Q: How does a small helical protein cover a site where water-shy aromatic rings and prolines lie among charged groups that are costly to bury? The target is the chloroplastic heme-binding-like protein At3g10130 from Pentapetalae, or possibly one domain of it.

Target sequence: MGMVLGKITVETPKYEVLATTGDYEIRKYSPSVIAEVTYDPTQFNSDKDGGFTILANYIGAFGKPMNEKPEKIEMTVPVITKTASEKIAMTAPVVTKSGVGGSETVTMGFILPSKYVKAEDAPRPLDERVVIREEGERKYGVVRFSGVARDEVVAEKVEKLKACLERDGYKVAGDFVLGRYNPPWTLPPLRTNEVMIPVE

Starting minibinder: GELTDEEMEEIIEAIIEMSREQMKYSSVVDAHTEYLQFILEVDRLKDQARKAGDENRLRFLRLFARRFRKFMRKLIEEKAREKKAQ

Predicted structure:
Amino acid sequence: MGMVLGKITVETPKYEVLATTGDYEIRKYSPSVIAEVTYDPTQFNSDKDGGFTILANYIGAFGKPMNEKPEKIEMTVPVITKTASEKIAMTAPVVTKSGVGGSETVTMGFILPSKYVKAEDAPRPLDERVVIREEGERKYGVVRFSGVARDEVVAEKVEKLKACLERDGYKVAGDFVLGRYNPPWTLPPLRTNEVMIPVE
Amino acid sequence: GELTDEEMEEIIEAIIEMSREQMKYSSVVDAHTEYLQFILEVDRLKDQARKAGDENRLRFLRLFARRFRKFMRKLIEEKAREKKAQ
């Protein structure tokens, strides 16, 4: 079956490659509509309606779409995560201070299919925690890698990518975003993961 | 065609065990992402099987979804407890 072999068969975000090195790419992503949720990942909850699963409810992956039309929305990859930044962007050397005392939040989401051009083209979520927003044309330095994207591996990729971008004269414009492209049963050597750092 | 229910159960258990090993050291956020990916992918595959009229595949996917969801929810609960204990 193709799903264990890592084949990507759904829509992915549109982009243009502006530069390629042996270490990373610079990509310019087309404007897009994003569905996302922000939540506290440490909150223990046995309820079916845990914060991050409301994205699946919105698009109708659990049956009835929880949006006003209702309209079932096709999935895309990657699933994107972003951890809330500390307020130290330019001088955060080694020690991460995200959530002194554990006030860390995560934004999880994905880009809606390209037929949704404006936020108003997407059906309104029934749950206010689902945010539909537009994202304009943007540039990222991107590193693609296989294997399981464990925290230690991701941190290493982020650090190296930042160093490469700065070496080459790019200005980092924000926190990294992690994209995961495959379902959990994909064999590690066949997985696709990307660390993406916004640049000016 | 042609997988028996017993063969389906064996395949599902193998997938669960493989996923358990791959996620043994994953963070709770990693587990959340994997769970969302699972939900989305299984829904897509069910839709494809339904459109193709592939009843055997649809039956497998329903069984897999039920068993894998139970596994993932338990895994997520476990990781949430471990993070709080830190």

A: The binder's second helix supplies most of the interface, mixing hydrophobic and polar side chains, while the first and third helices flank it. All structures here, and all verdicts on whether a mutation strengthens, weakens or maintains binding, are computed rather than measured.

Q: What does the first round, Met18Gln in helix 1, do?

A: Predicted binding stays about the same. Methionine rests against the target's Trp185 and Leu187, whereas glutamine hydrogen-bonds to the Trp185 backbone. The trade appears even, and the starting design is kept.

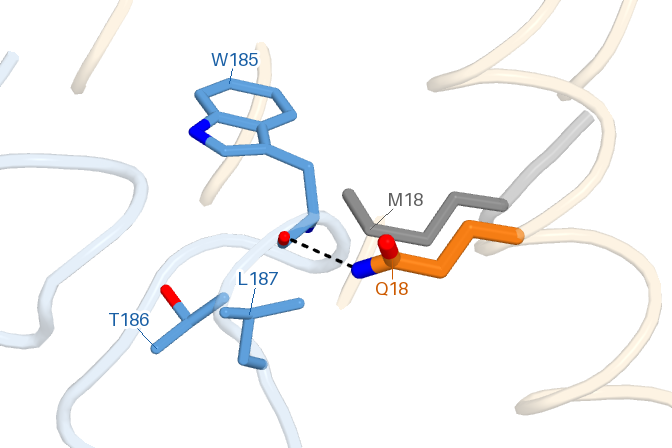
Met18Gln beside target Trp185 and Leu187, with the old side chain gray, the new one orange and target residues blue. Dashes in these pictures mark polar contacts in a single prediction; only those that persist from model to model count as bonds in the text.

Q: What about Glu41Lys in helix 2 with Phe64Trp in helix 3?

A: The pair is predicted to impair binding severely and is dropped. Both original residues touch the target's Trp185, and Glu41 also meets its Pro183. The variant cannot be placed reliably, so its contacts are unknown. The reversed charge, the larger ring or both could be responsible.

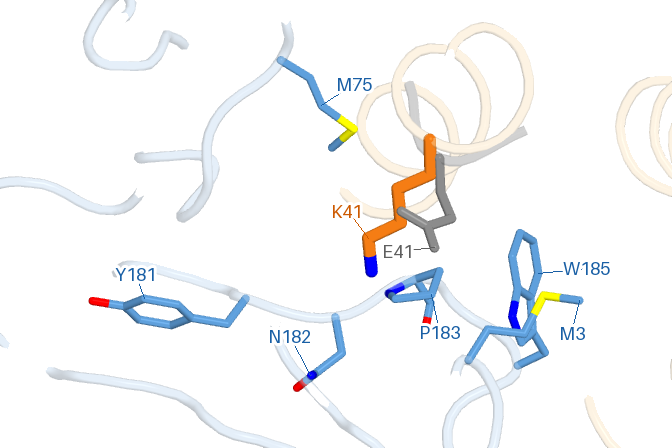
Glu41Lys, laid onto the earlier design's pose, near target Met3, Pro183 and Trp185.

Q: And Arg69Gln, in helix 3?

A: It is predicted to impair binding, so arginine stays. Arginine lies against the target's Phe62, while the glutamine variant has no dependable docking arrangement. The longer reach or the positive charge may matter beside that aromatic ring.

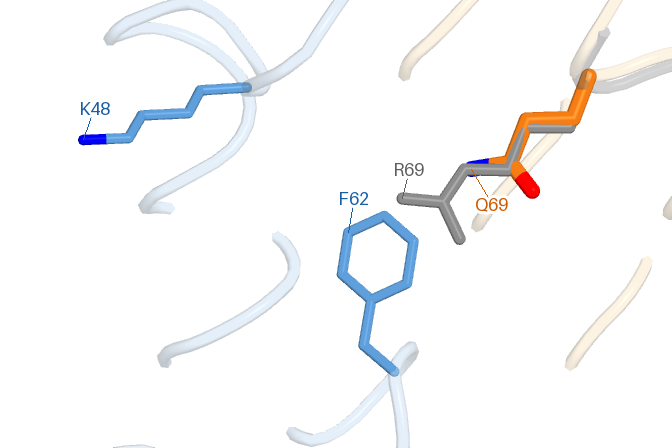
Arg69Gln with target Lys48 and Phe62.

Q: How does His32Glu in helix 2 fare?

A: This mutation is predicted to improve binding, giving a new best design so far. Like histidine, glutamate hydrogen-bonds to the target's Tyr39 and touches its Pro41 and Phe52. Nearby, binder Thr33, Tyr35 and Leu36 gain contact with target Thr81, Phe44 and Phe52, respectively. A carboxylate may accept the tyrosine's hydrogen bond better, or let the helix settle more closely.

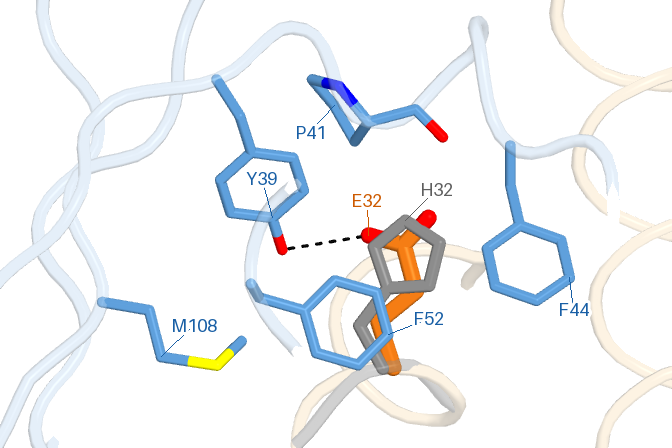
His32Glu among target Tyr39, Pro41 and Phe52.

Q: Suppose Glu32Met and Glu34Lys follow on that helix?

A: Little change in binding is predicted, and both glutamates remain. Methionine loses the hydrogen bond to target Tyr39 but adds contact with target Phe44. Lysine turns a salt bridge with the target's Arg191 into a meeting of like charges, yet hydrogen-bonds to the backbone of its Asn182. Gains and losses may cancel.

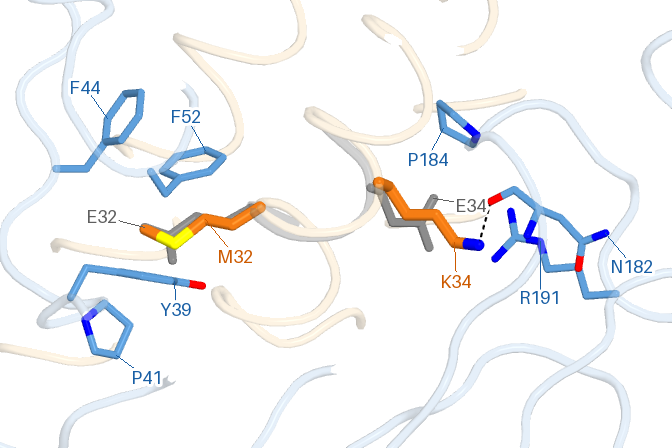
Glu32Met and Glu34Lys with target Tyr39, Phe44, Asn182 and Arg191.

Q: What comes of Glu32Gly with Thr33Trp?

A: Together they are predicted to impair binding, and neither is kept. Glycine gives up the bond to target Tyr39 and only grazes target Phe52 and Met108. Tryptophan retains threonine's neighbors, adds the target's Ile80 and Met108, and hydrogen-bonds to its Thr81. Glycine may leave a gap or loosen the helix, though the bulky tryptophan could also contribute.

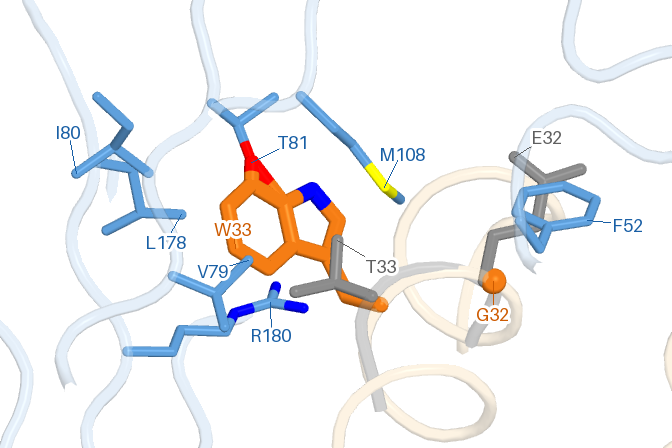
Glu32Gly and Thr33Trp near target Phe52, Thr81 and Met108.

Q: Does Ile76Val in helix 3 make a difference?

A: Yes, it is predicted to improve binding and joins the best design so far. Both side chains touch the target's Phe44, and binder Thr33 loses contact with target Thr81. Valine is one carbon smaller, but the contacts do not explain the gain.

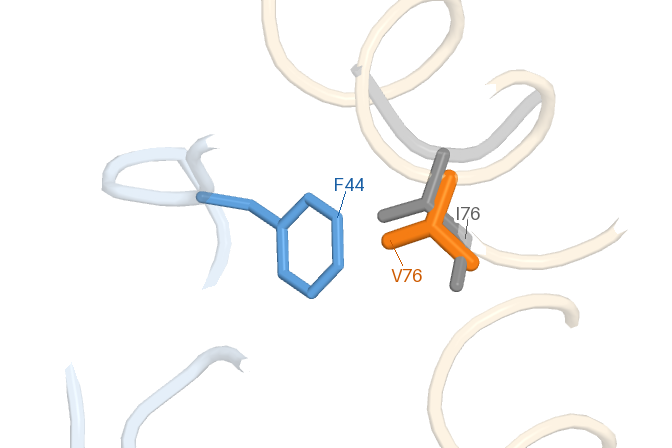
Ile76Val beside target Phe44.

Q: One turn farther along, what about Ala80Val?

A: Binding is predicted to hold steady, so alanine stays. Either residue touches the target's Thr42, and valine's extra methyl groups find no new partner.

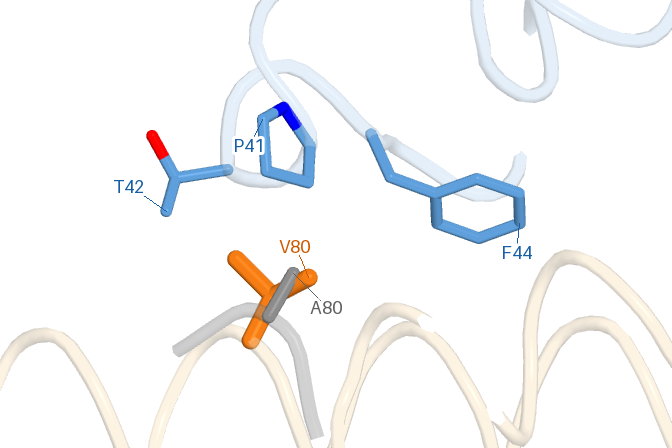
Ala80Val near target Pro41, Thr42 and Phe44.

Q: And Ala80Leu?

A: Leucine is predicted to impair binding and is set aside. It reaches target Phe44 as well as Thr42, but binder Val29, Tyr35 and Leu36 lose touch with target Thr81, Thr53 and Val79, respectively. A side chain this long may nudge helix 2 out of its seat.

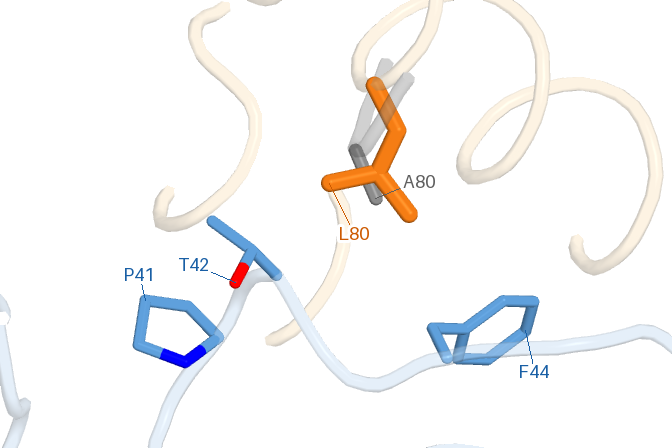
Ala80Leu near target Thr42 and Phe44.

Q: What happens with Leu36Thr plus Ala80Thr?

A: This round is predicted to impair binding greatly, and both mutations are discarded. Leu36, in helix 2, sits among the target's Phe52, Val79 and Met108, while Ala80 meets its Thr42. No trustworthy complex emerges for the variant. A short polar residue in that hydrophobic patch is a plausible cause, but neither mutation is isolated.

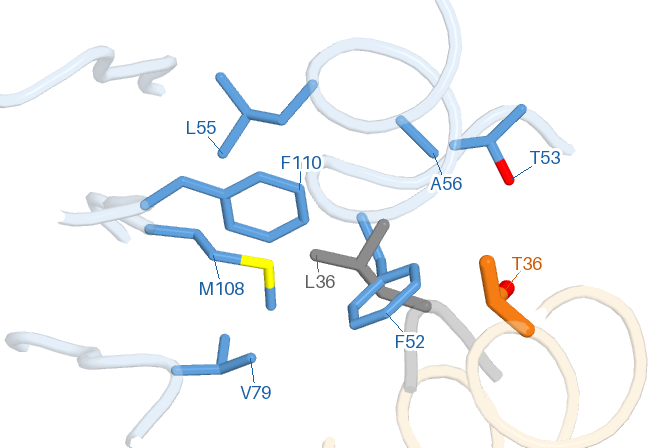
Leu36Thr amid target Phe52, Val79 and Met108.

Q: How about Ser19Val in helix 1 with Glu77Ala in helix 3?

A: The combination is predicted to improve binding, and both carry forward. Serine only brushes the target's Pro184 and Trp185, whereas valine nestles against them. Alanine loses glutamate's hydrogen bond to target Ser46 but touches both that residue and target Phe44. Covering the proline and tryptophan rings seems helpful, although the credit cannot be divided.

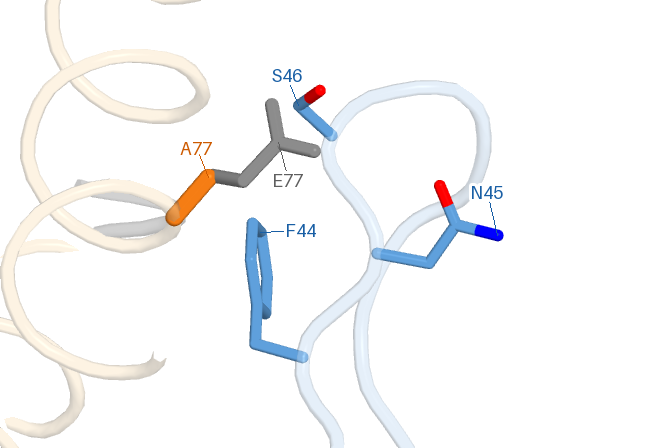
Glu77Ala beside target Phe44 and Ser46.

Q: What if Met18Gln and Ala80Val are now combined?

A: They are predicted to impair binding and are not adopted. Glutamine exchanges contact with target Trp185 for a bond to its backbone, valine still meets target Thr42, and binder Val28 loses target Pro41. Each was neutral alone on an earlier design, so the pairing or the changed background may matter.

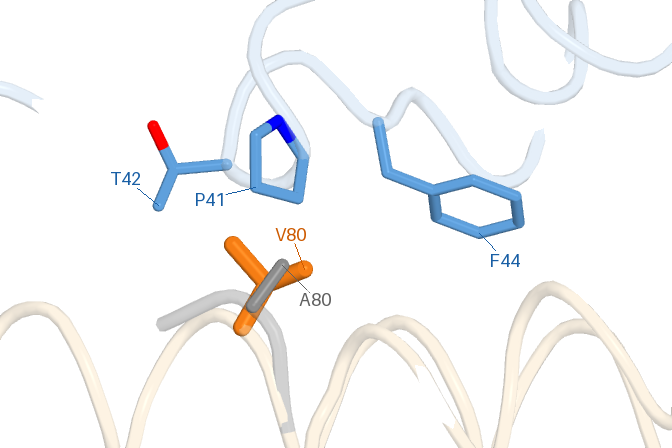
Ala80Val with target Pro41, Thr42 and Phe44.

Q: What does Gln22Asp do in helix 1?

A: It leaves predicted binding much as it was, and glutamine is retained. Aspartate keeps the contact with the target's Pro188 but loses the hydrogen bond to its Arg191, suggesting that this bond is dispensable.

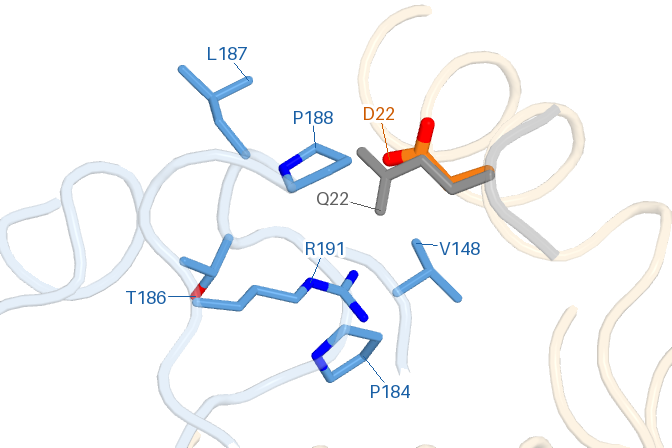
Gln22Asp near target Pro188 and Arg191.

Q: And Gln37Leu, in helix 2?

A: Leucine is predicted to improve binding, so this becomes the best design so far. Glutamine touches the target's Val79 and Asn182 and hydrogen-bonds to the backbone of its Arg180. Leucine forfeits the bond but lies against the same residues. It probably suits this spot because a hydrocarbon is easier to take out of water than an amide.

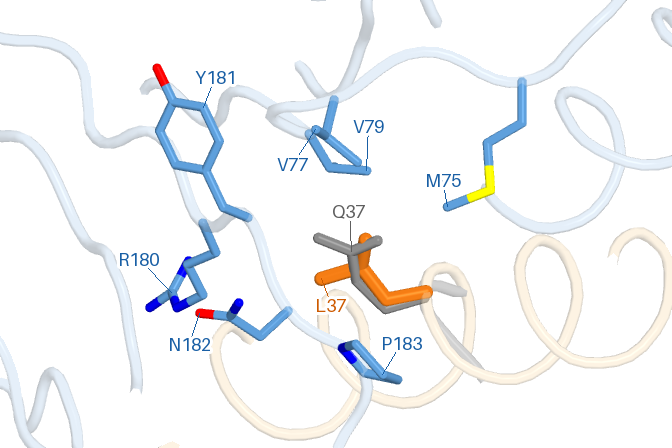
Gln37Leu among target Val79, Arg180 and Asn182.

Q: How does Asp30Glu in helix 2 do alongside Ala80Val?

A: No real shift in binding is predicted, and neither is kept. Aspartate forms a salt bridge with the target's Arg180 but sits near its negative Asp151. Glutamate loses both the bridge and that repulsion, resting against target Arg150 and Arg180, perhaps an even exchange. Valine again meets target Thr42.

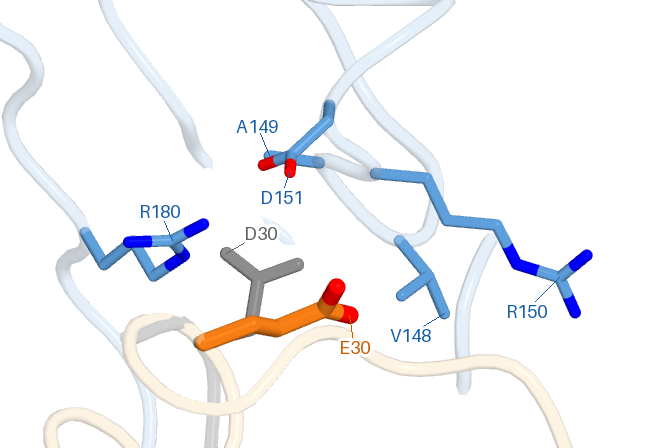
Asp30Glu with target Arg150, Asp151 and Arg180.

Q: What about Met18Gln alone on this background?

A: Predicted binding is essentially unchanged, and methionine stays. Nonpolar contact with the target's Trp185 once more gives way to a backbone hydrogen bond, apparently of similar worth.

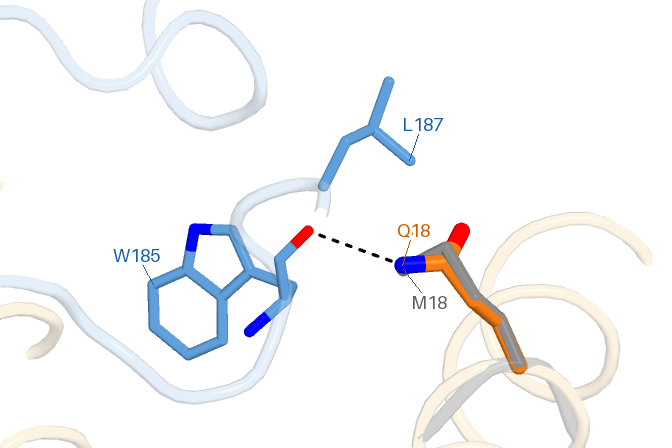
Met18Gln next to target Trp185 and Leu187.

Q: And Gln22Glu?

A: The variant is predicted to bind about as well, so the best design so far stands. Contact with target Pro188 persists, and the hydrogen bond to target Arg191 becomes a salt bridge. Taken with the aspartate result, this suggests that pairing with the arginine from here adds little.

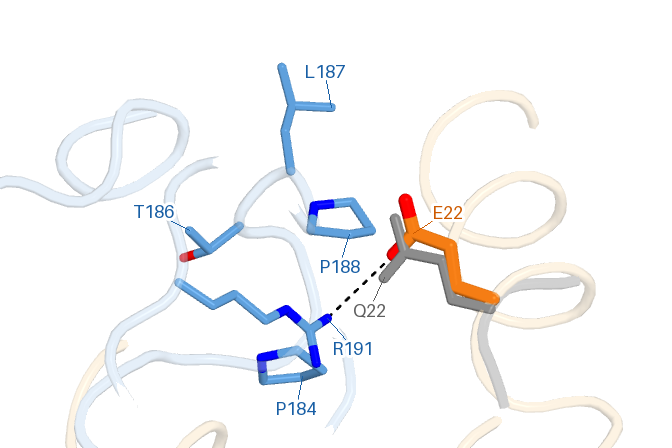
Gln22Glu beside target Pro188 and Arg191.

Q: Which design comes out best overall?

A: The one carrying Ser19Val, His32Glu, Gln37Leu, Ile76Val and Glu77Ala. It is predicted to bind far better than the start, and its interface is modelled with confidence.

Final sequence: GELTDEEMEEIIEAIIEMVREQMKYSSVVDAETEYLLFILEVDRLKDQARKAGDENRLRFLRLFARRFRKFMRKLVAEKAREKKAQ

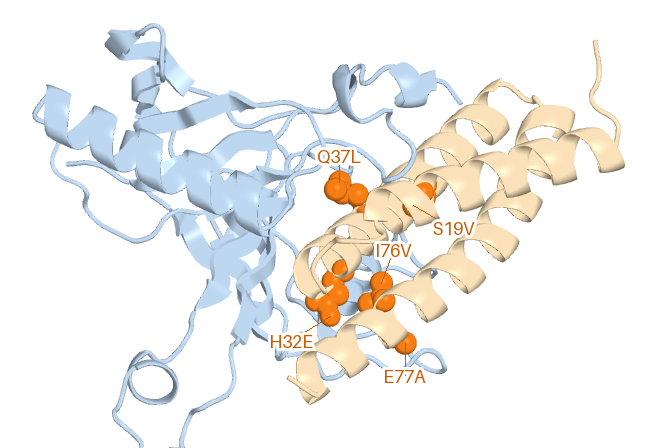
The whole final complex, with the target pale blue, the binder pale orange and side chains that differ from the start as orange spheres.

Q: So what does this target want from a binder?

A: The predictions favor a hydrophobic center on helix 2. Binder Leu36 meets target Phe52, Val79 and Met108, Leu37 lies against target Val79 and Arg180, and Leu40 reaches target Ile59, Met75 and Phe110. The target's Pro184 and Trp185 are covered by binder Val19, Phe38 and Phe68, although the case for the two phenylalanines and Leu40 rests on contacts alone.

Around that center, they favor binder Glu32 facing target Tyr39, Arg69 beside target Phe62 and Asp49, and compact side chains at binder positions 76, 77 and 80, along target Thr42 and Phe44. Binder positions 18 and 22 tolerate the single polar substitutions tried.

They disfavor leucine at 80 and glutamine at 69, along with the pairs Glu41Lys with Phe64Trp, Leu36Thr with Ala80Thr, Glu32Gly with Thr33Trp, and Met18Gln with Ala80Val. An extra contact or salt bridge does not guarantee better predicted binding, and mutations that are harmless separately need checking together.